A tryptophan with a proline beside it marked the site that a 116-residue nanobody was modeled to grip on the NADPH-dependent 7-cyano-7-deazaguanine reductase of Wolinella succinogenes. All structures and outcomes described here were computed, and they remain plausible predictions that no measurement has checked.

Target sequence: MRYGEMEVKNFNPEEIEVWPNRNDRHYTIKITLPEFSCLCPRSGYPDYATVYIEYVPSSLVVELKAIKLYINSFRDRHVSHEDSANEIYDLLYKKLSPKELYLKMDFNPRGNVHTIIEIDSKKN

Starting nanobody: QLQLVESGGGLVQAGGSLRLSCTASGSTQGMGWFRQGPGKEREFVAYISVRSGSTYYADSVKGRFTISRDNAKNTLYLQMNSLKSEDTAVYYCAAVELSENARLVWGKGTRVTVSS

A model of the two together, with the target as the first chain:
Amino acid sequence: MRYGEMEVKNFNPEEIEVWPNRNDRHYTIKITLPEFSCLCPRSGYPDYATVYIEYVPSSLVVELKAIKLYINSFRDRHVSHEDSANEIYDLLYKKLSPKELYLKMDFNPRGNVHTIIEIDSKKN
Amino acid sequence: QLQLVESGGGLVQAGGSLRLSCTASGSTQGMGWFRQGPGKEREFVAYISVRSGSTYYADSVKGRFTISRDNAKNTLYLQMNSLKSEDTAVYYCAAVELSENARLVWGKGTRVTVSS
Repeated sequence: MRYGEMEVKNFNPEEIEVWPNRNDRHYTIKITLPEFSCLCPRSGYPDYATVYIEYVPSSLVVELKAIKLYINSFRDRHVSHEDSANEIYDLLYKKLSPKELYLKMDFNPRGNVHTIIEIDSKKN
Repeated sequence: QLQLVESGGGLVQAGGSLRLSCTASGSTQGMGWFRQGPGKEREFVAYISVRSGSTYYADSVKGRFTISRDNAKNTLYLQMNSLKSEDTAVYYCAAVELSENARLVWGKGTRVTVSS
């Protein structure tokens, strides 16, 4: 087992720290993480993406260092574009219980294909 | 299911001190204090992360209030020094549950009155 693979495989969802929302008004938090990467399940070559997270907090907000570490934990994971996006969305929804959550993953083109995955709590 | 019980509120003269306590019935990833003064909105006071031990304070209380936690007793403290009339409020304990589905839980509050 390679170093790095152990760290990615051992990510603990409880390590995503959340804090009380200090504000009683409606507002949207937008986080852009341009350094997402994972490994293609078939070829093993890296796939790169920009992750866009937008949410309207209810009682909790996510600690920014924690979300950065979580996104980076995908680096050595073999996972499809669709599965990585859905996994991230589901975890954030669980941790934040937000009023609204939107996730976009904009994958760099490969083989003349450009994949963008969007998941929006308002359309469910 | 997580329950929070505050204590230590009371009447104190300006310049005085009080220590608030809050005991949690279960595991938390962090705990803190909010307060609501007469005719005011509830506002953040202080927070401590259980995992890192990092502390955070509202600007209005920095240098006067100290938040701490006793892990063995699952108890949060707020040491309030150099109290001012503006500190008069109901103080609420808040905690974030330690779980995959994190929840914010509130205590019932303890009243602090600072007289001149």

Numbering is sequential along each chain and follows no antibody scheme. On the target, V18, W19, P20 and L60 lay in strands, E14, E17 and R22 in loops, and K94 and K95 in a helix. Every swap was made in the binder, on the best design so far, called the template.

## Variant 1: T28V, R51S, A102S

Binder R51 hydrogen-bonded to the backbone of target E14 and leaned on E15. A102 grazed target V18, L60, K94, K95 and S97, while T28 had no steady partner. The predicted consequence of the swaps was slightly stronger binding, and this variant became the template. S102 hydrogen-bonded to target K95, S51 only brushed target E17, and V28 stayed free. The new bond may have offset the lost one, though no swap could be credited alone.

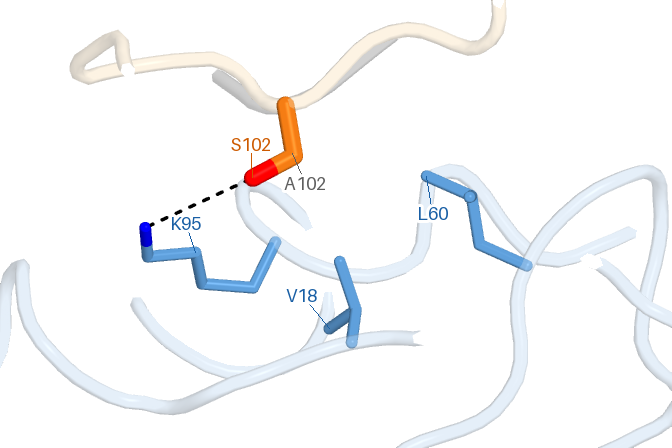
A102S beside target V18, L60 and K95, with the old side chain gray, the new one orange and target residues blue. In every panel, a dashed line is a polar contact in that particular model; the text counts only contacts that most of the models share.

## Variant 2: Q29L, E100D, N101D

Binder Q29 hydrogen-bonded to the backbone of target V18, while E100 and N101 rested against target K94. When the swaps were modeled, the complex was destabilized, and the template was kept. No reliable pose emerged. Leucine cannot make glutamine's side-chain hydrogen bond, which offered one possible cause, but the aspartates could also have contributed.

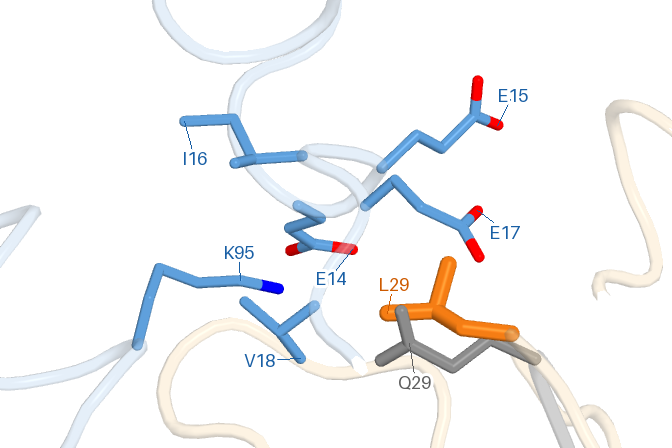
Q29L with target E14 through V18, and K95.

## Variant 3: Y47M, V96W

Binder Y47 lay against target W19 and P20, and V96 against target P20 and L60. The thing to know about this pair is that it greatly weakened the predicted interaction, so it was dropped. The binder could not be placed with confidence. Losing an aromatic ring beside the target's tryptophan, crowding the space that valine had occupied, or both could have been responsible.

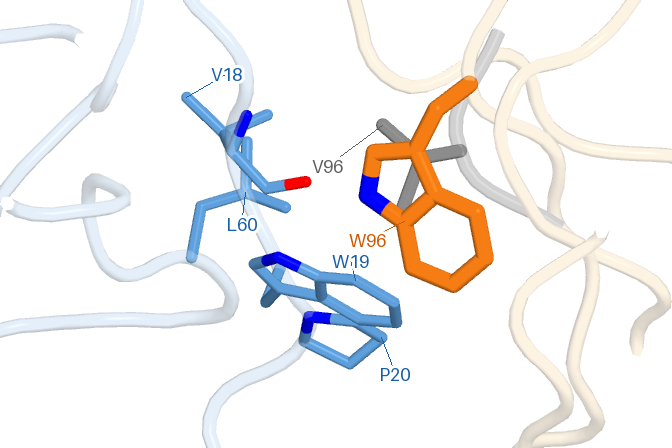
V96W with target V18, W19, P20 and L60.

## Variant 4: Q29N, V96F, R103I

Binder Q29 held the backbone of target V18, V96 met target P20 and L60, and R103 skimmed that same leucine. For these swaps, the computed binding verdict was strongly unfavorable, and the template stood. The pose was again uncertain. Asparagine may have been too short to reach the backbone, and a second setback with an aromatic residue at binder position 96 suggested limited room there, although neither ring was tested alone.

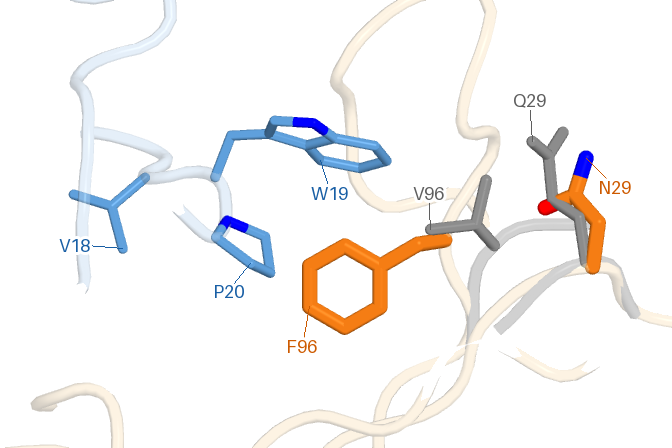
V96F and Q29N near target V18, W19 and P20, with the old binder laid onto the new pose.

## Variant 5: V96I, S102P

Binder V96 touched target P20 and L60, and S102 hydrogen-bonded to target K95. The consequence was stronger predicted binding, and both swaps entered the template. I96 kept valine's partners and also reached target V18 and W19. P102 gave up the hydrogen bond to nestle against target V18, L60 and K95, and binder E100 gained contact with target E14. Modest additions of nonpolar surface probably filled this hydrophobic patch better, and proline may also have stiffened the binder's loop.

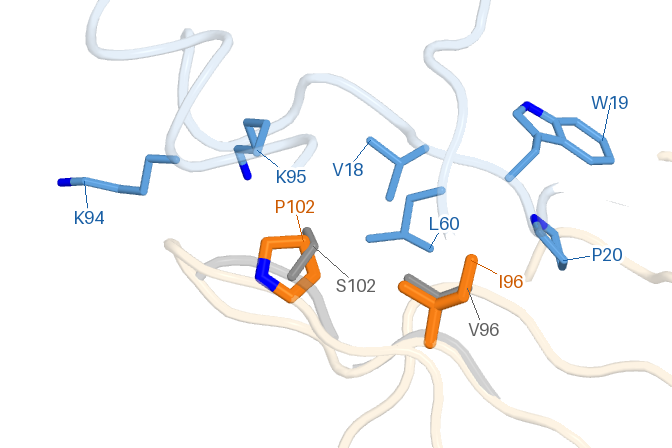
S102P and V96I among target V18, W19, P20, L60, K94 and K95.

## Variant 6: Q29E, G30A, E100P

Binder Q29 bonded to the backbone of target V18, and G30 had no lasting contact. E100 formed a salt bridge with target K94 while lying against the like-charged target E14. When these swaps were modeled, the complex was severely destabilized, and none was retained. With no dependable pose, the cause stayed open. Charged glutamate cannot donate a hydrogen bond as glutamine does, and alanine may have restricted a backbone shape that glycine allowed.

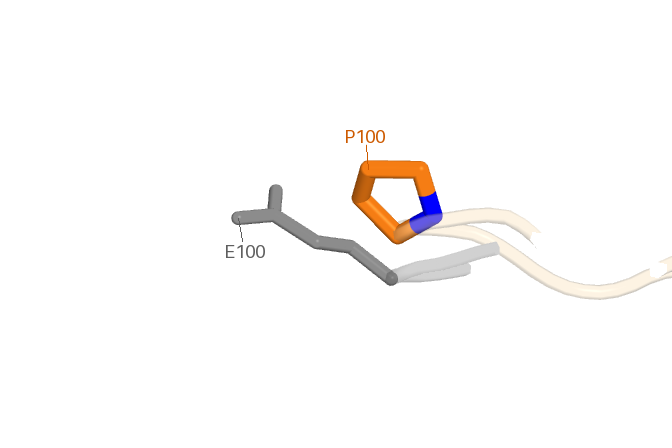
E100P, with the old binder laid onto the new pose and no target residue near enough to draw.

## Variant 7: Y56I

Binder Y56 rested on target W19. The point about this swap is that it strengthened the predicted interaction, and it was carried into the template. I56 touched the same tryptophan, while binder L104 lost its contact with target P20. A compact, branched side chain may have fitted the indole ring better, but the contacts alone did not explain the gain.

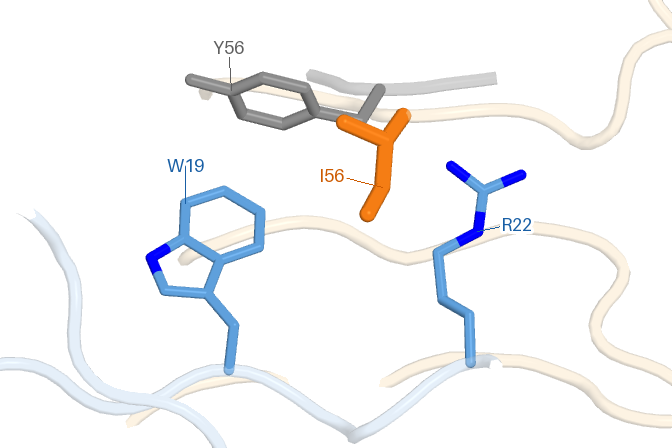
Y56I beside target W19 and R22.

## Variant 8: I56Y, P102S, R103Q

Binder I56 lay on target W19 and P102 on target V18 and K95, whereas R103 now had no steady partner. Looking at this combination, the predicted verdict was strongly unfavorable, leaving the template unchanged. The model settled on no trustworthy arrangement. Undoing two previously adopted swaps probably cost nonpolar fit, and the share of R103Q could not be separated.

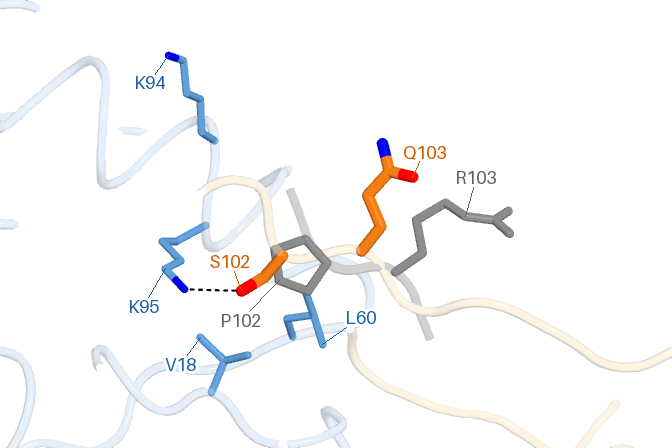
P102S and R103Q with target V18, L60, K94 and K95.

## Variant 9: E100P

Binder E100 touched both an opposite charge, target K94, and a like charge, target E14. As a consequence of the swap, predicted binding was roughly preserved, and the template kept its glutamate. P100 only grazed target K94 and K95, and the backbone of binder S99 lost its hydrogen bond to target K95. Relief from repulsion may have balanced the lost attractions.

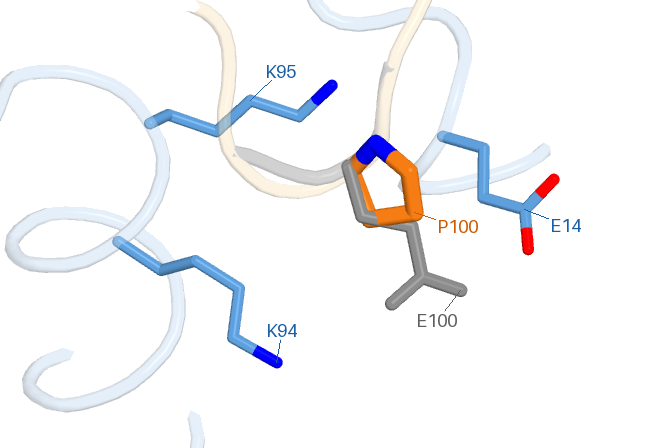
E100P with target E14, K94 and K95.

## Variant 10: S51N, N101W

Binder S51 lightly touched target E17, and N101 leaned on target K94. When the pair was modeled, the stability of the complex was essentially unaffected, and the template stayed. N51 found no steady partner, and W101 lay on the same lysine. Binder L104 regained target P20, while S99 lost its bond to target K95. The large ring apparently added little at this spot.

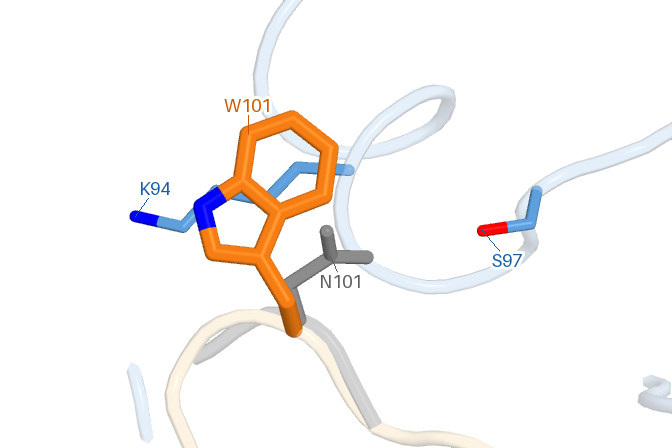
N101W beside target K94 and S97.

## Variant 11: E100P, P102S

Binder E100 paired with target K94 and touched E14, while P102 sat against target V18 and K95. What mattered about these swaps was that they weakened the predicted interaction, and they were set aside. P100 made only glancing contacts, and S102 hydrogen-bonded to target K95. Binder F34, S99 and N101 lost their respective holds on target P20, K95 and K94. Since E100P alone had been about neutral, suspicion fell on the serine or on the combination.

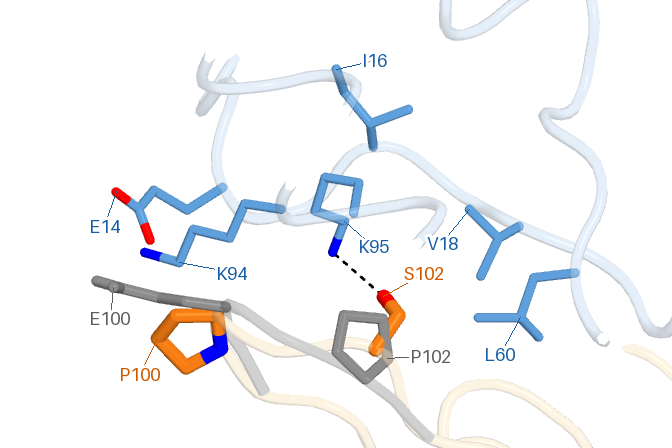
P102S and E100P with target E14, I16, V18, L60, K94 and K95.

## Variant 12: E100W

The swap removed the binder glutamate that bridged to target K94 and pressed against target E14. Here the computed binding verdict was unfavorable, and the template was retained. W100 spread over target P13, E14 and L91 and hydrogen-bonded to E14, while binder S54 reached target W19 and the backbone of binder Y57 bonded to target R22. However, target K94 lost both the salt bridge and its contact with binder N101. Because proline had been tolerated without that bridge, the likelier cause was a bulky ring shifting the loop.

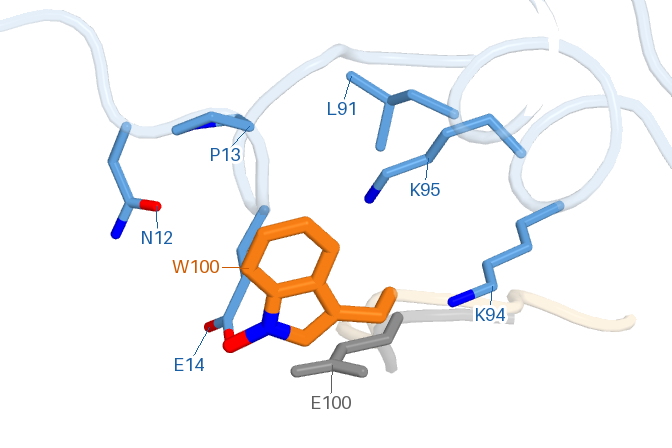
E100W among target N12, P13, E14, L91, K94 and K95.

## Variant 13: P102S

Binder P102 fitted against target V18 and K95. The predicted consequence of this lone swap was weaker binding, so proline stayed. S102 touched and hydrogen-bonded to target K95 but no longer covered V18. Binder I56 and Y57 gained contacts with target R22, and S99 lost its bond to target K95. This variant isolated the value of proline, whose nonpolar ring or rigidity seemed to be worth more than serine's hydrogen bond.

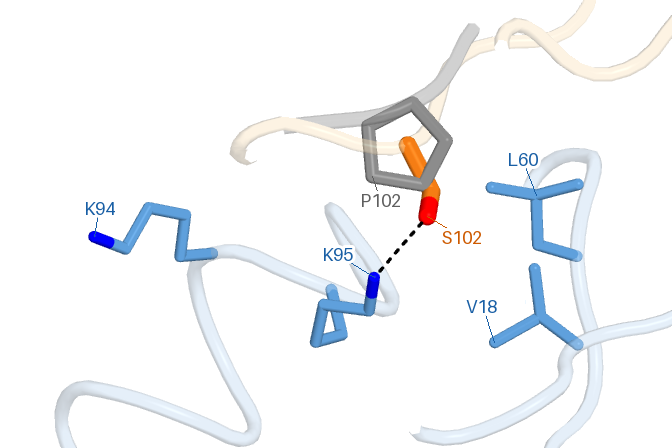
P102S beside target V18, L60, K94 and K95.

## Variant 14: S49R, S51Y, N101Q

Binder S49 hydrogen-bonded to target E17 and touched W19, S51 brushed target E17, and N101 met target K94. Once the swaps were modeled, the complex was destabilized, and they were not kept. R49 formed a salt bridge with target E17, bonded to the backbone of V18 and still touched W19. Y51 skimmed target E15 and E17, and Q101 stayed on target K94. Despite further contacts from binder E100 and L104, F34 came away from target P20 and P102 from target V18. The larger side chains may have gained polar bonds at the expense of nonpolar fit.

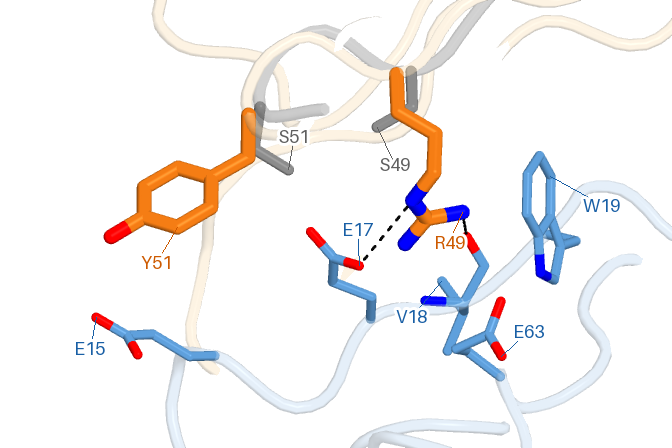
S49R and S51Y with target E15, E17, V18, W19 and E63.

## Variant 15: Q29S, I56Y, E100P

Binder Q29 bonded to the backbone of target V18, I56 lay on target W19, and E100 met target K94 and E14. The thing to note about this set is that it weakened the modeled interaction, and the template held. S29 merely grazed target E17, P100 made only faint contacts, and Y56 remained on target W19. Binder Y47 and S49 both left that tryptophan, and S99 lost its bond to target K95. The missing glutamine bond and the returning tyrosine were the likeliest causes.

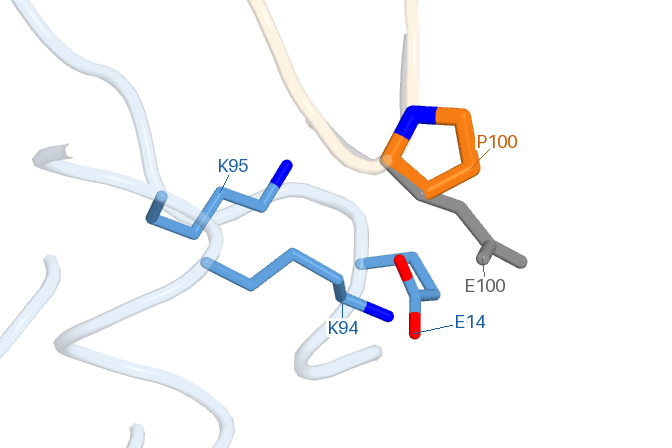
E100P near target E14, K94 and K95.

## What the target favored

The best design was variant 7, which carried T28V, R51S, Y56I, V96I and A102P. Its predicted binding was far better than that of the starting nanobody, though the interface was modeled with only moderate confidence.

Final nanobody: QLQLVESGGGLVQAGGSLRLSCTASGSVQGMGWFRQGPGKEREFVAYISVSSGSTIYADSVKGRFTISRDNAKNTLYLQMNSLKSEDTAVYYCAAIELSENPRLVWGKGTRVTVSS

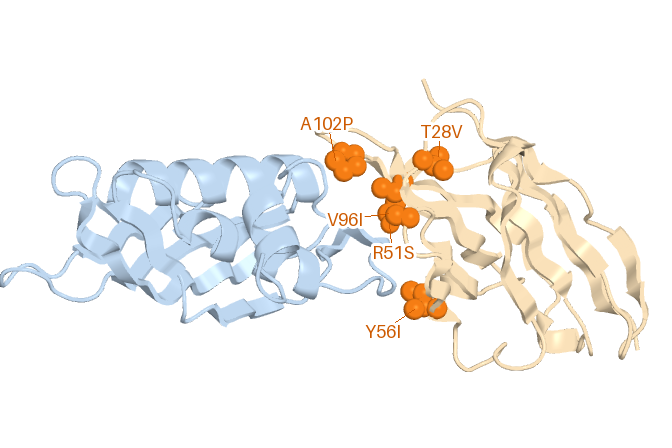
The whole final complex, with the target pale blue, the binder pale orange and side chains that differ from the start as orange spheres.

The predictions favored a close nonpolar fit around target V18, W19, P20 and L60, supplied by binder F34, Y47, I56, I96 and P102. Single swaps supported isoleucine over tyrosine at 56 and proline over serine at 102, whereas I96 was only ever introduced together with P102. Around this core, the favored binder kept glutamine at 29 for the backbone of target V18, a small hydrogen-bonding serine at 49 for target E17, and phenylalanine at 44 against target R22.

Binder positions facing target K94 were more forgiving in the model, with glutamate or proline accepted at 100 and asparagine or tryptophan at 101. The predictions argued against tryptophan at 100. Less firmly, because the swaps came in groups, they also argued against aromatic rings at 96, bulky residues at 49 and 51, and replacing Q29 or Y47. Extra hydrogen bonds and salt bridges did not improve predicted binding when contacts in the nonpolar core were lost alongside them.